# Fitting a minibinder to F420H(2)-dependent quinone reductase

The site on this target, an F420H(2)-dependent quinone reductase from the Terrabacteria group, mixes hydrophobic side chains with charged residues and loops of exposed backbone. A binder has to cover the nonpolar surface while finding partners for the polar groups it shields from water.

Target sequence: MDKQAFDEMNRAVIDEFRATGGKAGGIFEGKPLVLVHHFGAKSGTERIAPLVPLLDDGRIFVFASKGGADTHPDWYRNLVAHPDVTVELGTETFRATARPLQGAERDEIYAKQVAVEPQFGDYQRSTTRVIPVVELVRAS

Starting minibinder, 80 residues: MSREELVKKLKKLLFQIGDEANKIEESEEIEDVYETISFGMTYIDYGPEPPIEDLEIAVKAAEKLLEEVKEIRKEKEAEQ

The predicted pose of the binder on its target:
């Protein structure tokens, strides 16, 4: 047995999201969910990341926490390299631009995430890496 | 093992897999490994409390993935 269990869980999450009009099922039931279509920084291969966003006043934020690891997740590096992405949220599919937040704006949104998911406070304390917060800005 | 111990073990394994993958030249194969790690970390961070049996399966899967990534590294190094 290799990575198959995780791949099956991931595919099931995506399939249920699409079948239910954007509801998180299985291991993410009760959480908001977005599917972010991102592209390998080197390969250009399209990949889909199911991420739990913070939805705030019509804005969409995702967090490159990687459980407090000292390195950025691959999807974050991909969003930096290829910021024009496709996002699935609810029944909507739309183009967005990934915008990493800086300074006080990043800190404000991160604090909101800690308020609803307190483990994110522990993640930031576990690393010297400033955990990126990325806004998914709908293309106009 | 307790639920808490299994979660800690799974997280440690996912970190180790990432460390091994970082030693390997980027490719679609290694990008797949990173994607699996990212999903696993999200599972730990946000998932509801899964049955201990599911956590045990995930830990075994992560142990096997770690060995697979080490084997990939050996194969890549032998090609150089």
């Amino acid at each position: 047995m290799d990575k198959q269990a995780f791949d099956e869980m991931n595919r099931a999450v995506i399939d249920e999201f699409r079948a239910t009009g954007g509801k998180a099922g299985g291991i993410f039931e009760g959480k908001p969910l977005v599917l972010v279509h991102h592209f390998g920084a080197k390969s250009g291969t399209e990949r889909i990341a199911p991420l739990v966003p913070l939805l705030d006043d019509g804005r969409i934020f995702v967090f490159a926490s990687k459980g407090g690891a000292d390195t950025h997740p691959d999807w974050y590096r991909n969003l930096v390299a290829h910021p024009d992405v496709t996002v699935e949220l609810g029944t909507e599919t739309f183009r967005a631009t990934a915008r990493p937040l800086q300074g006080a704006e990043r800190d404000e949104i991160y604090a909101k995430q800690v308020a609803v998911e307190p483990q994110f406070g522990d993640y930031q304390r576990s690393t010297t890496r400033v955990i990126p917060v990325v806004e998914l800005v709908r293309a106009s | 093992m307790s639920r808490e111990e299994l979660v800690k073990k799974l997280k440690k394994l996912l970190f180790q897999i990432g460390d091994e993958a970082n030693k390997i030249e980027e490719s679609e194969e290694i990008e797949d490994v990173y994607e699996t790690i990212s999903f696993g970390m999200t599972y730990i961070d946000y998932g509801p409390e899964p049955p201990i049996e599911d956590l045990e399966i995930a830990v075994k899967a992560a142990e096997k993935l770690l060995e697979e990534v080490k084997e990939i590294r050996k194969e890549k190094e032998a090609e150089q």

All complexes here are models, and all outcomes are computed rather than measured. Each step is compared with the parent sequence, meaning the best design up to that point.

## Step 1: E68K

Applied to this binder, E68K is predicted to be neutral for binding. Binder Glu68, on helix 3, only grazes target Asp2 and Lys3, and lysine makes no lasting contact. The position seems too peripheral for a charge reversal to matter. The parent sequence stands.

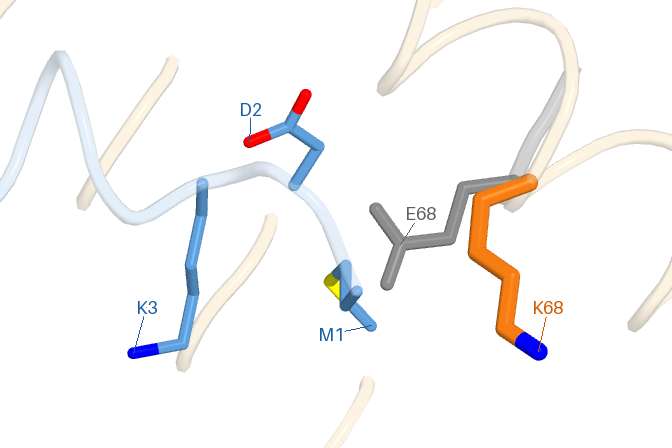
E68K beside target Met1, Asp2 and Lys3, with the old side chain gray, the new one orange and target residues blue. The close-ups each come from a single predicted structure, whose polar contacts are dashed; a bond that most other predictions lack is treated as absent in the text.

## Step 2: D45E

Swapped into the parent sequence, D45E boosts predicted binding. Binder Asp45, on helix 2, rests against target Tyr123 and hydrogen bonds to it, while its backbone bonds to target Gln119. Glutamate stays in touch with both and adds hydrogen bonds to target Ser65 and the backbone of Lys66 and Gly67. The extra methylene probably lets the carboxylate reach this loop, whose backbone amides suit an anion. D45E is carried forward.

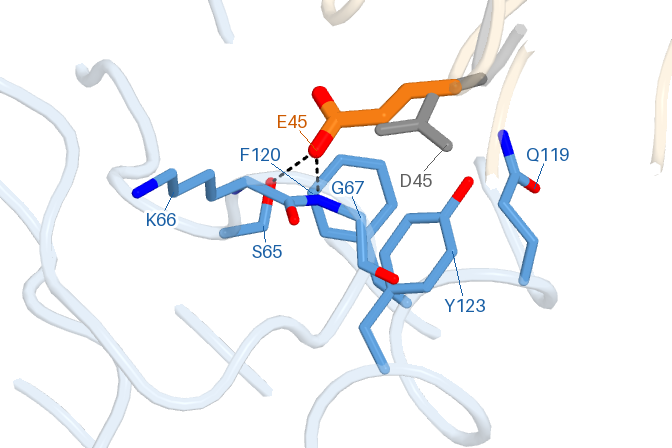
D45E with target Ser65, Lys66, Gly67, Gln119 and Tyr123.

## Step 3: F39V

Against the target, the F39V form is predicted to perform on a par with the parent sequence. Binder Phe39, on helix 2, lies against target Asn10, Val13, Phe28 and Pro50, of which valine keeps only Asn10. Gains elsewhere, such as binder Tyr43 meeting target Met9, may offset the lost packing. Phenylalanine stays.

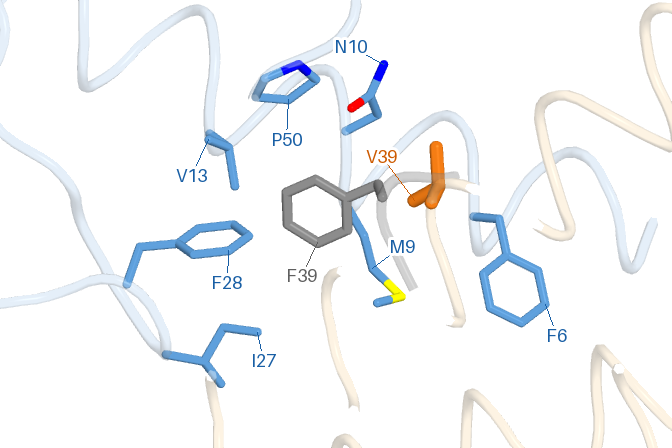
F39V with target Asn10, Val13, Phe28 and Pro50.

## Step 4: E35G/E68N

Variant E35G/E68N shows no change in computed affinity. Binder Glu35, on helix 2, forms a salt bridge with target Arg47 and a hydrogen bond to the backbone of target Ile48; glycine loses both. Binder Asn68 removes a negative charge near target Asp2 but holds no contact. Either the salt bridge is worth little or other changes compensate. Neither mutation is kept.

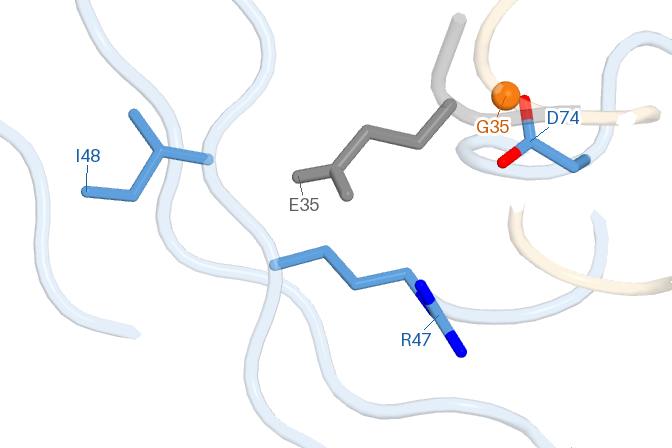
E35G with target Arg47, Ile48 and Asp74.

## Step 5: A61L

With A61L in place, predicted binding is weaker than for the parent sequence. Binder Ala61, on helix 3, sits against target Phe6, whereas leucine meets target Asp2 and Ala5. Binder Asn22 and Glu35 also lose hydrogen bonds, suggesting that the added bulk disturbs how the helices settle. Alanine stays.

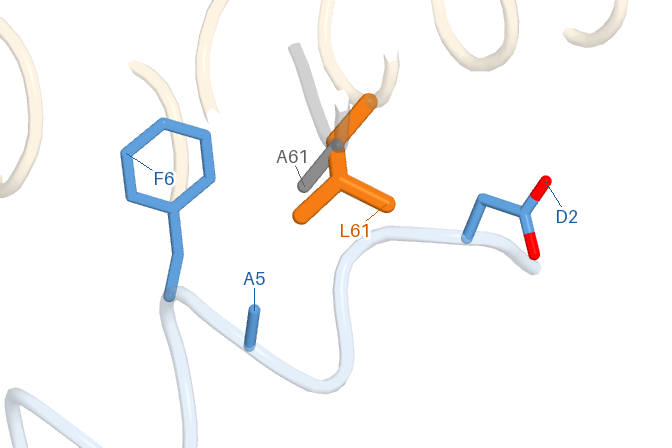
A61L with target Asp2, Ala5 and Phe6.

## Step 6: Y43E

Carrying Y43E, the modelled complex appears far less stable than that of the parent sequence. Binder Tyr43, on helix 2, leans on target Ile27. The glutamate variant cannot be placed reliably, so its contacts are unknown. A plausible cause is the cost of putting a charge where an aromatic ring covers hydrophobic surface. The mutation is dropped.

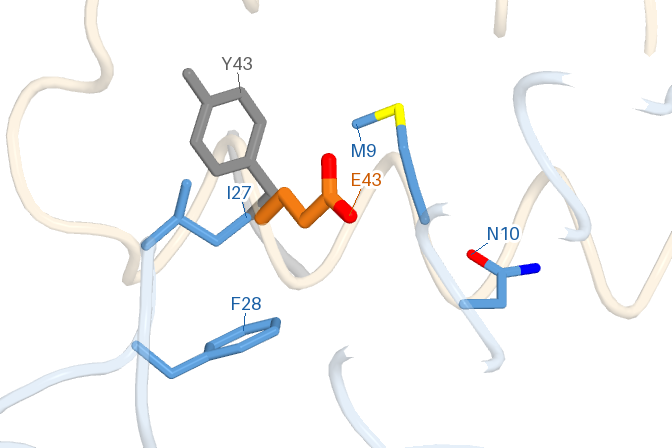
Y43E with target Met9, Asn10, Ile27 and Phe28.

## Step 7: F15E/G47V

Applied to this binder, F15E/G47V is predicted to be highly beneficial for binding. On binder helix 1, Phe15 touches target Gly67 and Ala69, and glutamate gives up that contact. In the binder loop after helix 2, Gly47 has no lasting partner, while valine nestles against target Ile27 and Phe28. Binder Tyr43 and Tyr46 also gain packing, on target Met9 and Phe28 respectively.

Better cover of this hydrophobic patch is a reasonable explanation, although this step alone cannot separate the mutations. Both are carried forward.

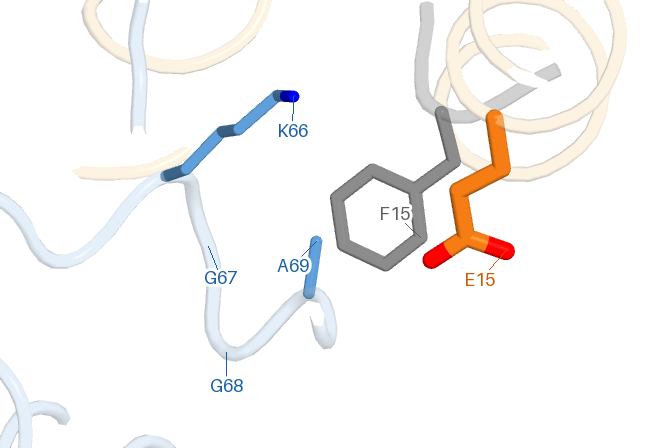
F15E with target Lys66, Gly67, Gly68 and Ala69.

## Step 8: Y46V

Swapped into the parent sequence, Y46V impairs predicted binding. Binder Tyr46, at the end of helix 2, contacts target Phe28, Val52, Glu117 and Phe120 and hydrogen bonds to target Gln113. Valine retains only Phe28. It is probably too short to fill this space, and it has no hydroxyl to offer. Tyrosine stays.

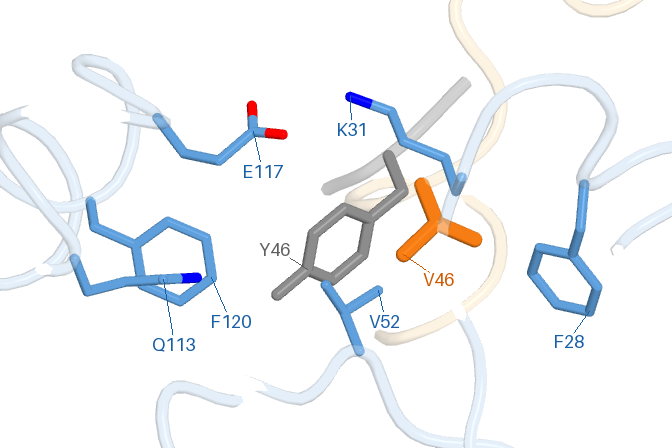
Y46V with target Phe28, Val52, Gln113, Glu117 and Phe120.

## Step 9: F39Y

Against the target, the F39Y form is predicted to perform far worse than the parent sequence. Binder Phe39 now contacts target Met9, Asn10, Ile27, Phe28 and Pro50. Tyrosine keeps Met9 and Ile27, loses the rest and picks up target Phe6. Binder Tyr43 and Tyr46 lose packing as well.

Since the smaller valine is tolerated in step 3, the likely trouble is a hydroxyl with too little room or no polar partner. The mutation is dropped.

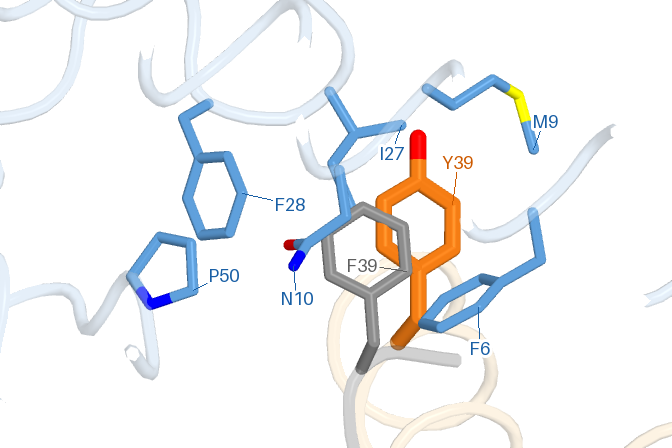
F39Y with target Phe6, Met9, Asn10, Ile27, Phe28 and Pro50.

## Step 10: S38D

Variant S38D shows a gain in computed affinity. Binder Ser38, on helix 2, hydrogen bonds to the side chain and backbone of target Asp74. Aspartate bonds to the backbone of both target Asp74 and Trp75 and fits against Pro73 and Trp75. An acid beside an acid might look unfavorable, but these residues begin a target helix, where free backbone amides probably welcome a carboxylate. S38D is carried forward.

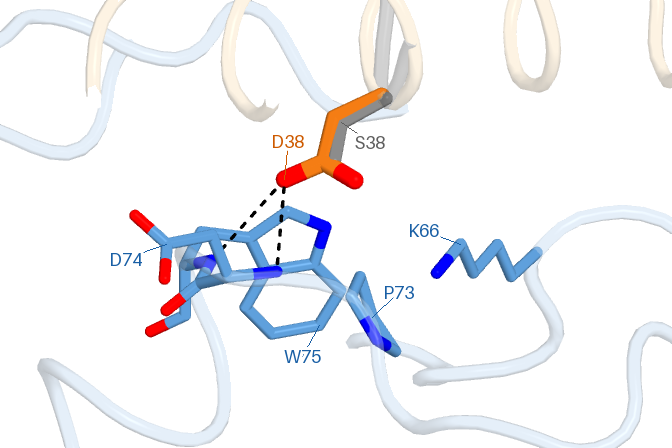
S38D with target Lys66, Pro73, Asp74 and Trp75.

## Step 11: E15F

With E15F in place, predicted binding is about the same as for the parent sequence. Binder Glu15 has no regular partner, and restoring phenylalanine recovers contact with target Ala69 to no evident benefit. This reversal isolates position 15 and points to G47V as the source of the gain in step 7. Glutamate stays.

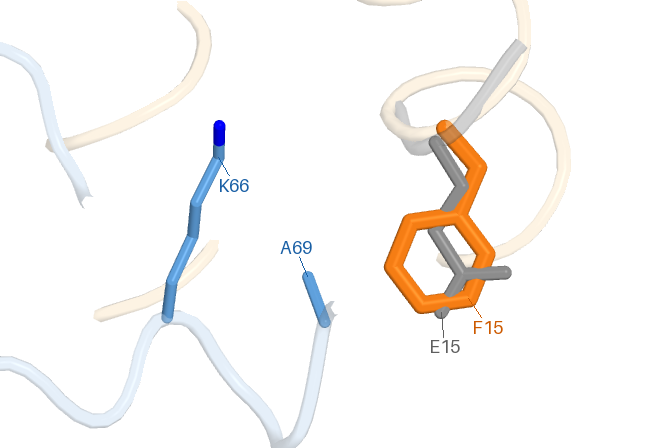
E15F with target Lys66 and Ala69.

## Step 12: T36V/M41F

Carrying T36V/M41F, the modelled complex appears as stable as that of the parent sequence. On binder helix 2, Val36 keeps threonine's contact with target Phe6 and adds target Lys3, while binder Phe41 lies against target Lys66 just as methionine does. Elsewhere, binder Glu26 loses a salt bridge to target Arg77. The new side chains seem to do much the same job as the old, and neither is kept.

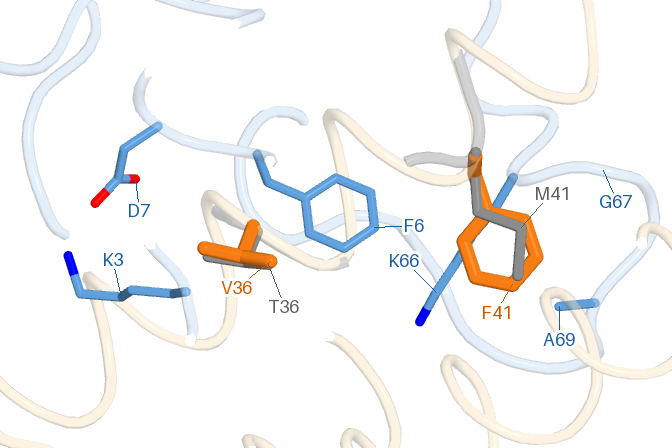
T36V/M41F with target Lys3, Phe6, Asp7, Lys66, Gly67 and Ala69.

## Step 13: I72L

Applied to this binder, I72L is predicted to be neutral for binding. Binder Ile72, on helix 3, makes no sustained contact, and leucine only brushes target Met1. Binder Glu29 and Leu65 also reach that residue, but contacts with a presumably mobile chain end may add little. Isoleucine stays.

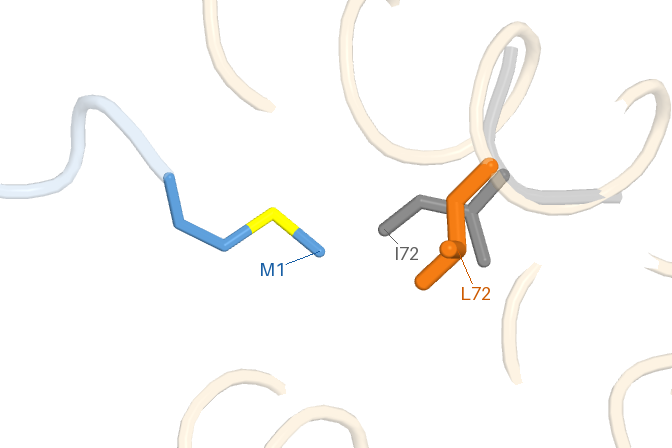
I72L with target Met1.

## Step 14: E68T

Swapped into the parent sequence, E68T does not alter predicted binding. Binder Glu68 sits near the like charge of target Asp2, and threonine removes that pairing without forming a contact. Together with the lysine and asparagine variants, this suggests that any repulsion here is weak. The parent sequence stands.

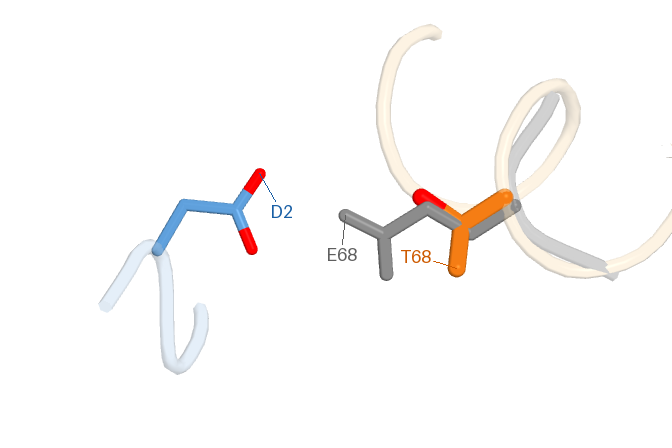
E68T with target Asp2.

## Step 15: A58L

Against the target, the A58L form is predicted to perform better than the parent sequence. Binder Ala58, on helix 3, touches only target Phe6. Leucine spans target Ala5, Phe6 and Met9, and binder Leu14 now meets Phe6 too. Unlike position 61, one helical turn away, this position apparently has room for leucine to extend the packing without giving up Phe6. A58L is carried forward.

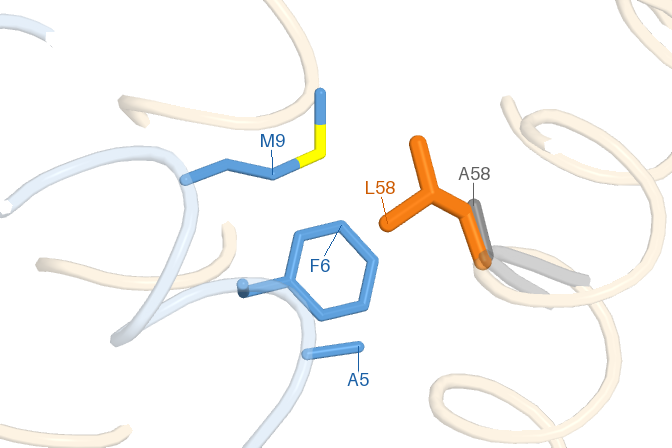
A58L with target Ala5, Phe6 and Met9.

## Step 16: D38M

Variant D38M shows a large loss in computed affinity. Methionine lacks the hydrogen bonds that binder Asp38 makes to the backbone of target Asp74 and Trp75, and it only skims target Leu51 and Trp75. The binder shifts, its Lys11 losing target Gly67 and its Glu28 losing target Thr45. Position 38 appears to be a polar anchor, served by serine and better by aspartate. The mutation is dropped.

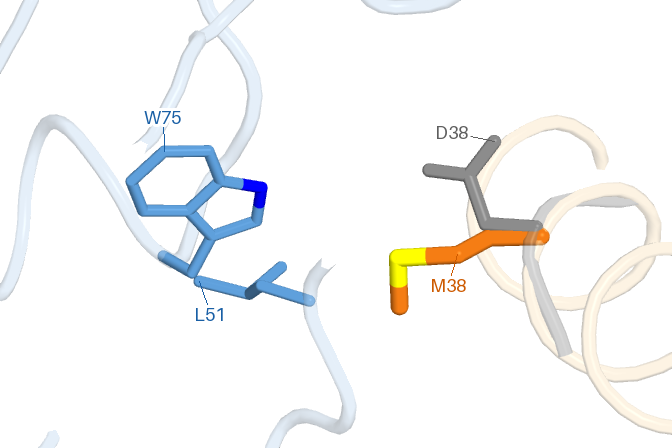
D38M with target Leu51 and Trp75, the old binder overlaid on the new pose.

## The best design and what the target wants

The best design overall carries F15E/S38D/D45E/G47V/A58L. It is predicted to bind far better than the start, and its interface is modelled with confidence.

Final sequence: MSREELVKKLKKLLEQIGDEANKIEESEEIEDVYETIDFGMTYIEYVPEPPIEDLEILVKAAEKLLEEVKEIRKEKEAEQ

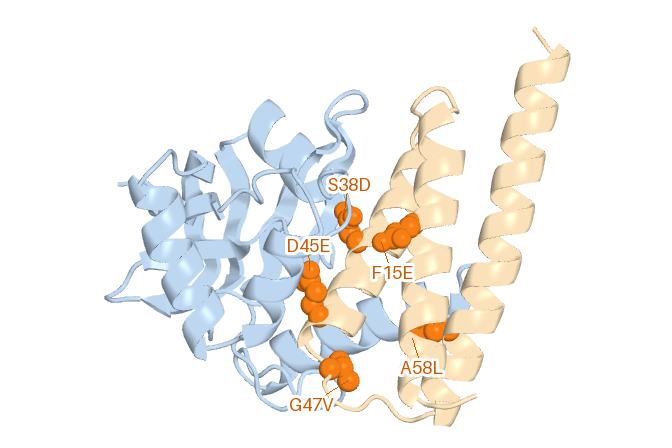
The whole final complex, with the target pale blue, the binder pale orange and side chains that differ from the start as orange spheres.

The predictions favor a binder whose helix 2 offers carboxylates to exposed target backbone: aspartate at position 38 for target Asp74 and Trp75, and the longer glutamate at 45 for the target loop from Ser65 to Gly67.

They also favor close cover of the hydrophobic surface. Binder Tyr43 and a small nonpolar residue such as Val47 suit the patch around target Ile27 and Phe28, binder Tyr46 reaches target Phe120 and Gln113, and binder Leu58 fits target Ala5, Phe6 and Met9. Binder position 39 does best with a nonpolar side chain, phenylalanine or valine, and position 61 with a small one. The changes tried at binder positions 15, 35, 36, 41, 68 and 72 make little predicted difference, though some appear only in pairs.

On the binder, the predictions argue against methionine in place of the polar anchor at 38, a ring hydroxyl at 39, an acid at 43, a short side chain at 46 and added bulk at 61.